# Substitutions in an antibody Fv against a Shouchella cytosolic protein

Target, a cytosolic protein from Shouchella (possibly one domain of it): MYDGRDLTELEGISPHMWTDEELAFFHHGMQQLSAYLNIQGNSRHNQILKEIERRGGLQKVDQSFS

Starting Fv, numbered sequentially along each chain: VH: QVQLQESGPGLVKPSETLSLTCTVSGGSISSDDYLWGWIRQPPGKGLEWIGSIYLSRMIYYNPSLKSRVTISVDTSKNQFSLKMNSMTAADTAVYYCAREGLFPDPYYPGNKIIAFDYWGQGTLVTVSS VL: QSALTQPPSVSGAPGQRVAISCTGSSASIGILNYVHWYQQLPRTAPKLLIYGNTNRPSGVPDRFSGSQSGTSASLVITGLQPEDEADYFCQSLDVSLGALVFGTGTKVTVL

Modelled complex:
């Protein structure tokens, strides 16, 4: 489940300040829509990807109570 | 002008696979100018995007349906197809195929605006035992 | 899964103006996303009416206009005609869902 900030709040914030969960969530959605992204969408996706790379990739912590 | 026509069975039993084909005339499904999509509409309800294909090989699926949907293309027949597994009564709908045009953005000429500019007539698929 | 929200119905007399809202989120309406509008006449397939927030395809009368502001879009029909009685759907892409999404639909009734 996504527990991060919504894109309204994140629009004005550099991806350097996003959490790993926020980066992963919006990277996934934009990758799913790759043909549909306009220039502004591709620019935002590239910024997200560059920050993921700067962090050496993303770690996801799966929690299971089952 | 481009024309799209859906074909396939109008009745599907629960748990079986729906198979629909869209035949395109007046244009090529291999063109880099267009995408080709499937959309459905339950009776009296709204529209739901199922998936789209670009250049006969780049396929985009609605994540809510992706586990049971396959879109494929036959370029020699200028056709693209939809298979949807594990049909239930909730899948009863009119199924449309449609072309997605790529339009230039007047403010940013390098941008593409993608919209469903031509639709087939639709075919009603009923899921019933 | 979130949809673009539209009023269920609007109505007007011939010659009047009606407006249809389409409300989304920053993931579905904004600078990354375009809003399109489709007209669905009774028992027919949808037809593209407005693309890219504001643009009319060839053959669509200029009494149809679209706009976008913030996380909302609007379709306006001026000079309402009996043939405008139809369902209207907005559509965009939602980058948080990774999907193309349609609005809930609005029935326009001409009185």
């Amino acid at each position: 489940m996504y527990d991060g900030r919504d894109l309204t709040e994140l629009e004005g914030i550099s991806p350097h300040m996003w959490t790993d969960e926020e980066l992963a969530f919006f990277h996934h959605g934009m990758q799913q829509l790759s043909a549909y992204l306009n220039i502004q969408g591709n620019s935002r996706h590239n910024q997200i990807l560059k920050e993921i790379e700067r962090r050496g990739g993303l770690q996801k912590v799966d929690q299971s109570f089952s | 002008q481009v024309q799209l026509q859906e074909s396939g069975p109008g009745l599907v039993k629960p748990s079986e696979t729906l198979s629909l084909t869209c035949t395109v005339s007046g244009g090529s499904i291999s063109s880099d100018d267009y995408l080709w999509g499937w959309i459905r509409q339950p009776p009296g309800k709204g529209l739901e995007w199922i998936g789209s294909i670009y250049l006969s090989r780049m396929i985009y699926y609605n994540p809510s349906l992706k586990s049971r949907v396959t879109i494929s293309v036959d370029t020699s027949k200028n056709q693209f197809s939809l298979k949807m597994n594990s049909m239930t009564a909730a899948d009863t709908a009119v199924y449309y195929c449609a072309r997605e045009g790529l339009f230039p953005d007047p403010y940013y000429p390098g941008n593409k605006i993608i919209a469903f500019d031509y639709w087939g007539q639709g075919t009603l698929v009923t899921v019933s035992s | 899964q979130s949809a673009l929200t539209q009023p269920p119905s609007v109505s007007g007399a011939p010659g009047q103006r009606v407006a249809i809202s389409c409300t989304g989120s920053s993931a579905s309406i904004g600078i990354l996303n375009y809003v399109h509008w489709y007209q669905q006449l009774p028992r027919t397939a949808p037809k593209l009416l407005i693309y890219g927030n504001t643009n009319r395809p060839s053959g669509v009368p200029d009494r149809f206009s679209g706009s976008q502001s913030g996380t909302s879009a609007s379709l306006v029909i001026t000079g309402l005609q009996p043939e405008d009685e139809a369902d209207y759907f907005c559509q965009s892409l939602d980058v948080s869902l990774g999907a193309l999404v349609f609005g809930t639909g609005t029935k326009v009734t001409v009185l």

Nothing here was measured in an experiment; all structures and effects on binding are computational predictions.

## The light-chain loops

Carrying VL I31->L, the binder was predicted to hold the target about as strongly as the starting design did. In CDR-L1, isoleucine had only grazed target E11, N38 and Q40. Leucine hydrogen-bonded to target N38 through its backbone, an interaction that needs no particular side chain. The starting sequence remained the working design.

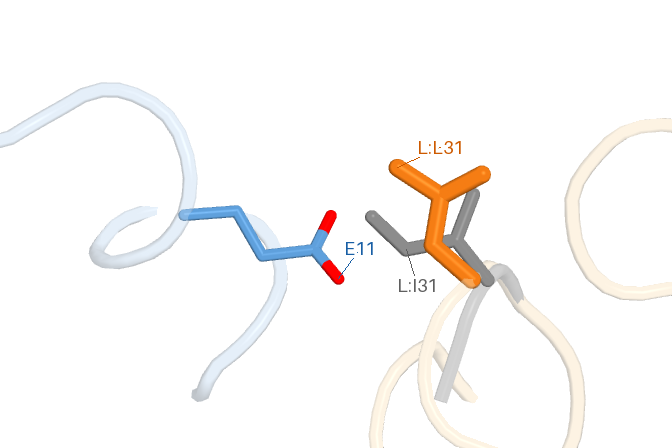
VL I31->L near target E11, with the old side chain in gray, the new one in orange and the target in blue. The close-ups each come from a single predicted structure, whose polar contacts are dashed; the text counts only contacts that most of the models share.

My read of the prediction for VL L100->F was a loss in affinity. This CDR-L3 leucine had rested against target Y36, and phenylalanine touched target L33 as well. Meanwhile, VH S52 and VH Y60 lost their hydrogen bonds to target Y36 and S34. The rigid ring may have fitted poorly where the two chains met the target, and it was dropped.

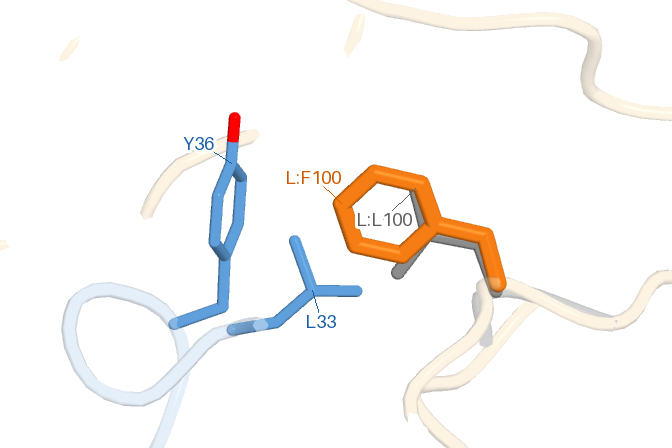
VL L100->F with target L33 and Y36.

With VL S96->V, the computed affinity held steady. Serine in CDR-L3 had lain against target F25, while valine also reached the neighboring F26 on that helix. The extra hydrophobic contact brought no net benefit, so serine stayed. The same heavy-chain hydrogen bonds disappeared as in the previous trial, which made their loss a poor explanation for that result.

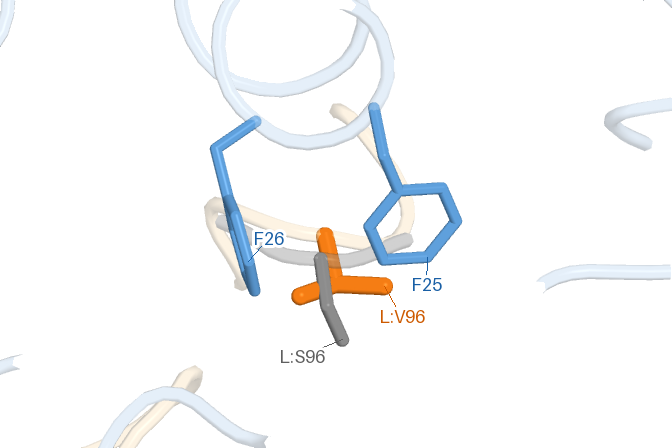
VL S96->V with target F25 and F26.

For VL G98->Q, modelled binding probably worsened. Glycine in CDR-L3 had skimmed target G29, Q32 and L33, whereas glutamine lay against target H28 and G29. A side chain here may have cost the loop some flexibility or a close approach, though the contacts did not settle this. Glycine was retained.

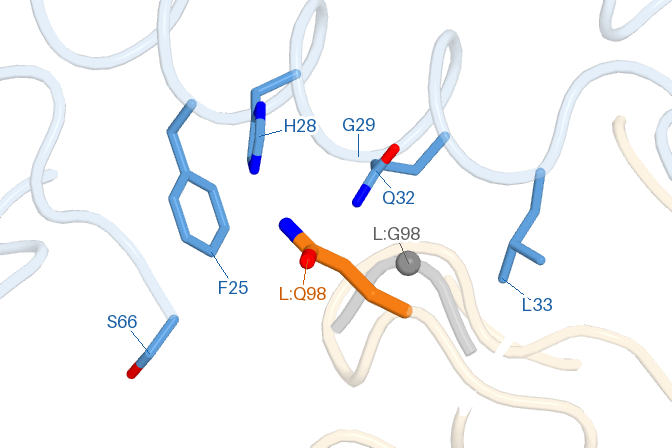
VL G98->Q with target residues including H28, G29, Q32 and L33.

## The heavy chain beside target Y36

Carrying VH I114->M, the binder formed a weaker predicted interaction than the working design. This CDR-H3 isoleucine had leaned on target Y36, and methionine touched both A35 and Y36 of the target. A flexible chain pays more to be held still than a branched one, which may have outweighed the added reach. The substitution was not kept.

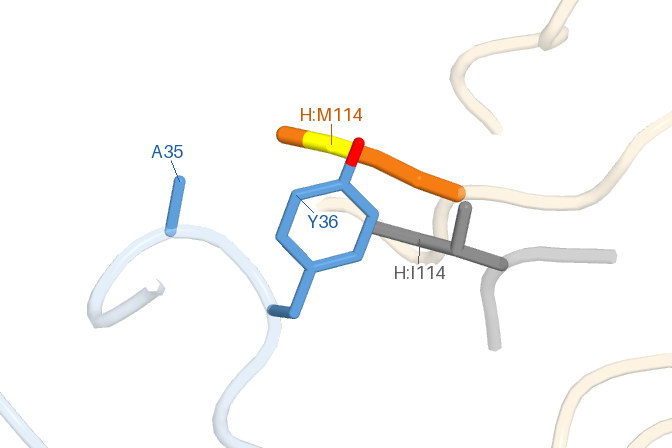
VH I114->M with target A35 and Y36.

I read VH Y60->M + VL I31->V as a gain in predicted affinity. The CDR-H2 tyrosine had covered target Q32, A35 and Y36, hydrogen-bonding to target S34 and the backbone of A35. Methionine only brushed target Q32 and Y36, but the backbones of VH Y61 and VL G98 now both bonded to target Q32. VL V31 made a backbone hydrogen bond to target N38, and VL L32 reached target R44.

Removing the ring may have let the loops settle around target Q32, although this trial could not separate the two substitutions. Both entered the working design.

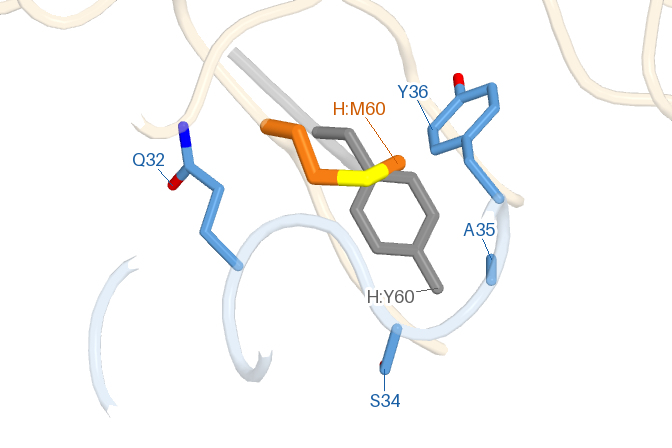
VH Y60->M with target Q32, S34, A35 and Y36.

## CDR-L1 and CDR-L3

When the binder carried VL Y34->H, its expected affinity fell. Both rings sat against target N38, a loop residue, so the contacts offered no clear explanation. The smaller, more polar histidine perhaps covered that spot less well. Tyrosine stayed.

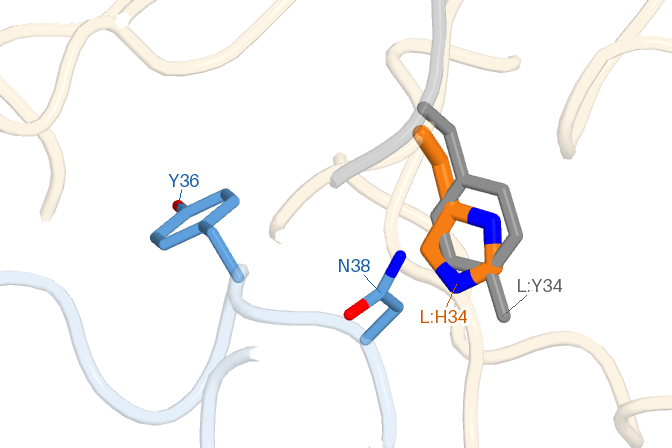
VL Y34->H with target Y36 and N38.

Under VL L32->W, predicted binding held. Leucine in CDR-L1 had touched target G41 and R44, while tryptophan contacted target L7 and L37 instead. Both kept a backbone-to-backbone hydrogen bond with target N38. The site evidently had room for a large ring, but trading one patch for another appeared to gain nothing, and the working design was unchanged.

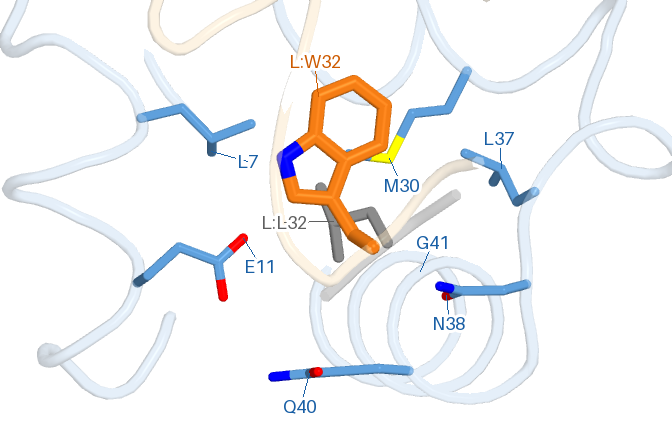
VL L32->W with target residues including L7, L37, N38 and G41.

Carrying VL L100->W, the binder was modelled to interact far more weakly than the working design. Leucine had by now bridged target L33 and Y36. Tryptophan touched and hydrogen-bonded to target Y36 but lost L33, and the binding pose shifted, breaking the bonds from VH Y61 to target Q32 and from VL S26 to target T8. Together with the phenylalanine result, this suggested too little room for an aromatic ring. Leucine was kept.

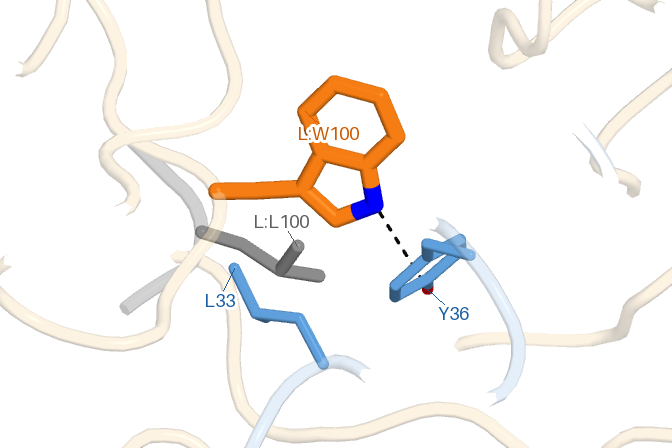
VL L100->W with target L33 and Y36.

My reading of VL S96->Y was a predicted loss in affinity. Tyrosine kept the contact serine had made with target F25 and extended to target Y2. The new contact did not account for the loss, but since valine had been tolerated, the position may have had a size limit. Serine remained.

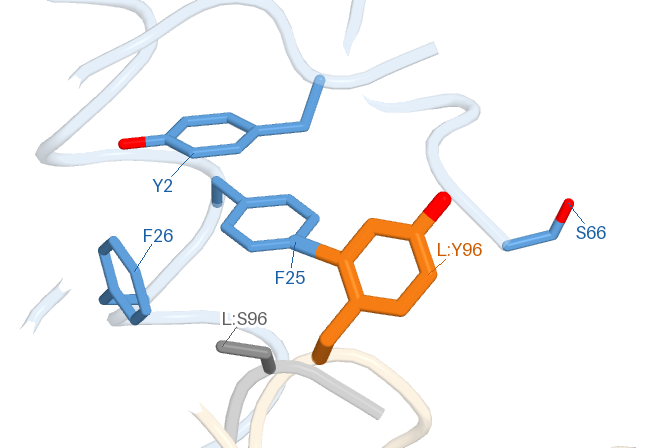
VL S96->Y with target residues including Y2, F25 and F26.

## Around target Q32, Y36 and N38

With VH E100->R, the computed affinity fell sharply. The CDR-H3 glutamate had hydrogen-bonded to target Y36, a good pairing of carboxylate and phenolic hydroxyl. With arginine, the binder could not be placed reliably, so no new contacts could be read. A longer, positively charged side chain presumably could not fill the role of that acceptor. Glutamate was retained.

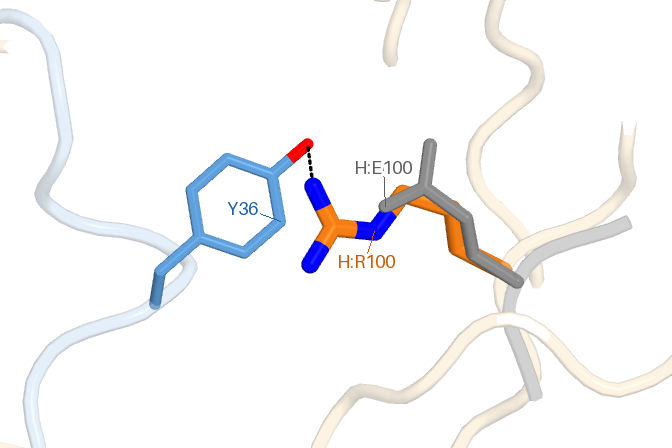
VH E100->R with target Y36.

For VL Y34->R + VL A99->I, predicted binding worsened. Arginine lost the tyrosine's contact with target N38 and found no stable partner, while isoleucine in CDR-L3 only grazed target L33, as alanine had. The hydrogen bonds from VH Y61 to target Q32 and from VL S26 to target T8 also went. The result was consistent with a preference for VL Y34, but either substitution could have been responsible. Neither was kept.

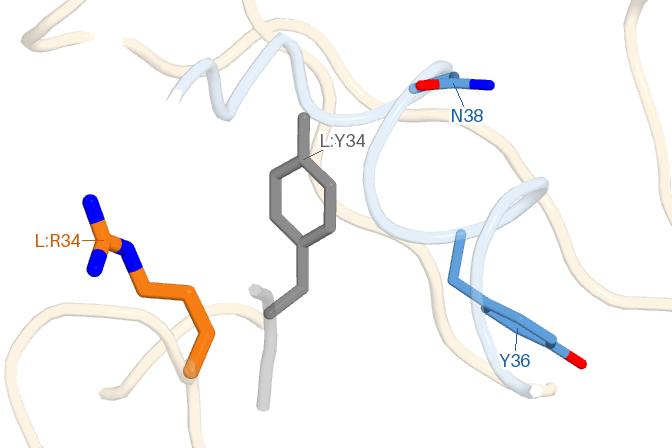
VL Y34->R with target Y36 and N38.

Carrying VL L32->R, the binder had a far weaker predicted interaction than the working design. Leucine's contacts with target G41 and R44 and its backbone bond to target N38 were gone, and the Fv took a different pose in which arginine had no lasting contact. A positive charge probably suited neither the nearby target R44 nor the hydrophobic patch that tryptophan had found. The substitution was discarded.

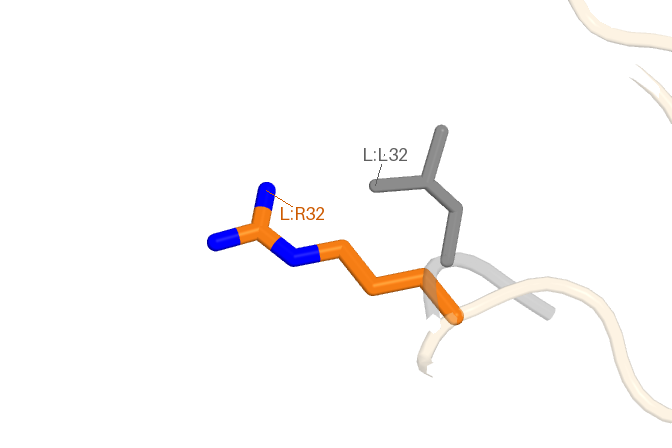
VL L32->R, with the old binder laid onto the new pose and no target residue close enough to be drawn.

I read the reversion VH M60->Y as a loss in modelled affinity. The restored ring lay against target L33, where methionine had only brushed target Q32 and Y36, but VH Y61 and VL G98 both lost their backbone bonds to target Q32. Because VL V31 was still present, this trial isolated a benefit from methionine, plausibly the room it left for those bonds. VH M60 stayed.

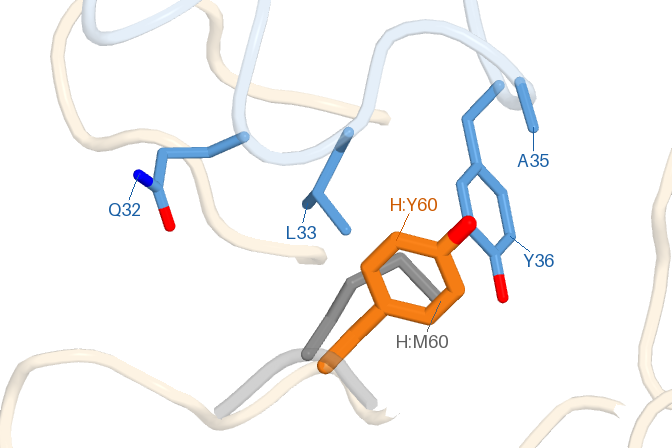
VH M60->Y with target Q32, L33, A35 and Y36.

## The L7–R44 face and the A35–Y36 patch of the target

Given VL S26->L + VL D94->W, the binder's expected affinity fell. Serine in CDR-L1 had touched target L7 and T8 and hydrogen-bonded to the latter; leucine, lacking a hydroxyl, kept only the L7 contact. Neither aspartate nor tryptophan at VL 94 in CDR-L3 engaged the target consistently. The lost hydrogen bond was a plausible cause, though an indirect effect of tryptophan could not be excluded. Both were dropped.

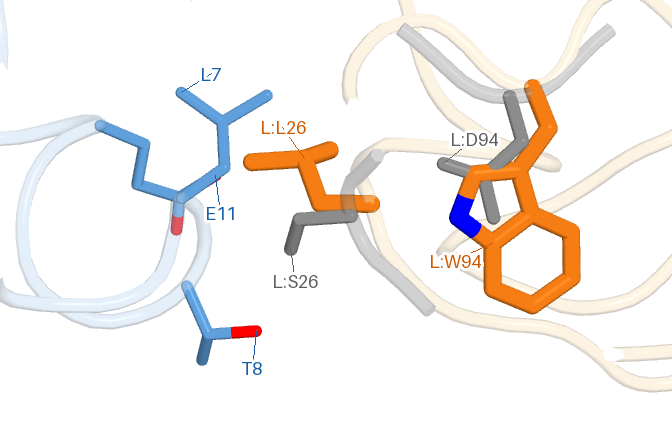
VL S26->L + VL D94->W with target L7, T8 and E11.

With VL L32->Y, predicted binding improved. Tyrosine kept leucine's backbone bond to target N38 and its contacts with target G41 and R44, then added target L7, M30 and Q40 and a hydrogen bond to R44. Elsewhere, VH N111 bonded to target N42 and VL V31 reached target E11. Tyrosine apparently joined the hydrophobic patch to the polar one, whereas tryptophan had exchanged one for the other. It entered the working design.

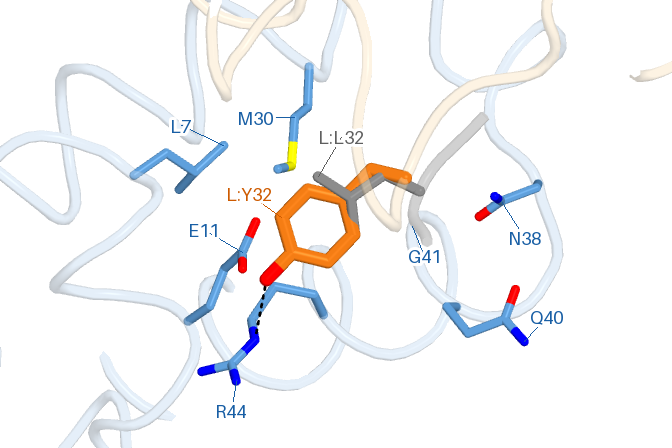
VL L32->Y with target L7, E11, M30, N38, Q40, G41 and R44.

Carrying VH I114->Y + VL Y32->I, the binder formed a weaker computed interaction than the working design. The VH tyrosine touched target Y36 but lost isoleucine's contact with target A35. The VL isoleucine kept only the target G41 contact and the backbone bond to N38, giving up target L7, M30, Q40 and R44. That shrunken footprint was a likely contributor, but the two effects were not separable. Neither substitution was carried forward.

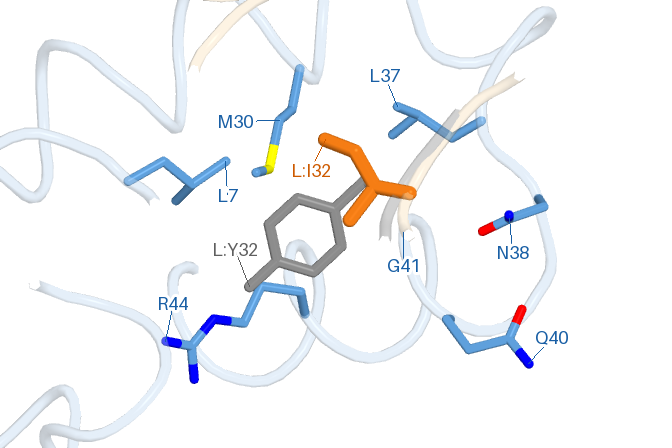
VL Y32->I with target residues including L7, M30, N38, G41 and R44.

My read on VH I114->M, now on this working design, was a large loss in predicted affinity. Methionine touched target A35 and Y36 just as isoleucine had, so the local contacts did not explain it. Farther off, some contacts formed, but the hydrogen bonds from VH N111 to target N42 and from VL G98 to target Q32 were lost. Isoleucine may have helped to hold CDR-H3 in shape, and it was retained.

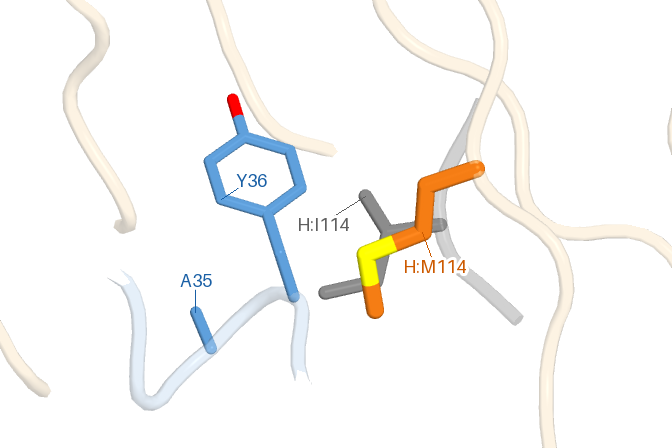
VH I114->M with target A35 and Y36.

## What the target wants from a binder

The best design carried VH Y60->M + VL I31->V + VL L32->Y. It was predicted to bind far better than the start, with a confidently modelled interface.

Its sequence: VH: QVQLQESGPGLVKPSETLSLTCTVSGGSISSDDYLWGWIRQPPGKGLEWIGSIYLSRMIMYNPSLKSRVTISVDTSKNQFSLKMNSMTAADTAVYYCAREGLFPDPYYPGNKIIAFDYWGQGTLVTVSS VL: QSALTQPPSVSGAPGQRVAISCTGSSASIGVYNYVHWYQQLPRTAPKLLIYGNTNRPSGVPDRFSGSQSGTSASLVITGLQPEDEADYFCQSLDVSLGALVFGTGTKVTVL

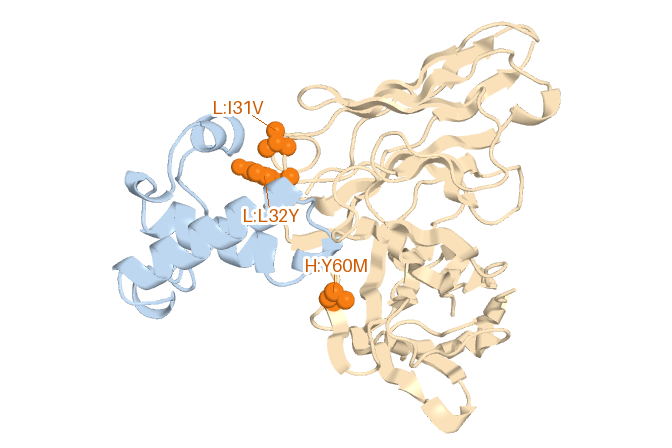
The whole final complex, with the target in pale blue, the binder in pale orange and the side chains that differ from the start as orange spheres.

The predictions favored aliphatic side chains around target L33, A35 and Y36, with leucine at VL 100 and isoleucine at VH 114, and VH E100 as a hydrogen-bond partner for target Y36. They preferred methionine to tyrosine at VH 60 and, less certainly, glycine at VL 98, an arrangement that left target Q32 bonded to the backbones of both chains.

On the CDR-L1 side, they favored tyrosine at VL 32, spanning target L7 and M30 while bonding to target R44, and tyrosine at VL 34 against target N38. VL S26 supplied a small polar partner for target T8, and VL V31 lay by target E11, though neither preference was tested alone. Serine or valine sufficed at VL 96 beside target F25.

The predictions argued against aromatic rings at VL 100, tyrosine at VL 96, methionine at VH 114, and arginine at VH 100 or VL 32. Touching more target residues was often not enough: the favored designs also preserved the hydrogen bonds to target Q32, Y36 and N38.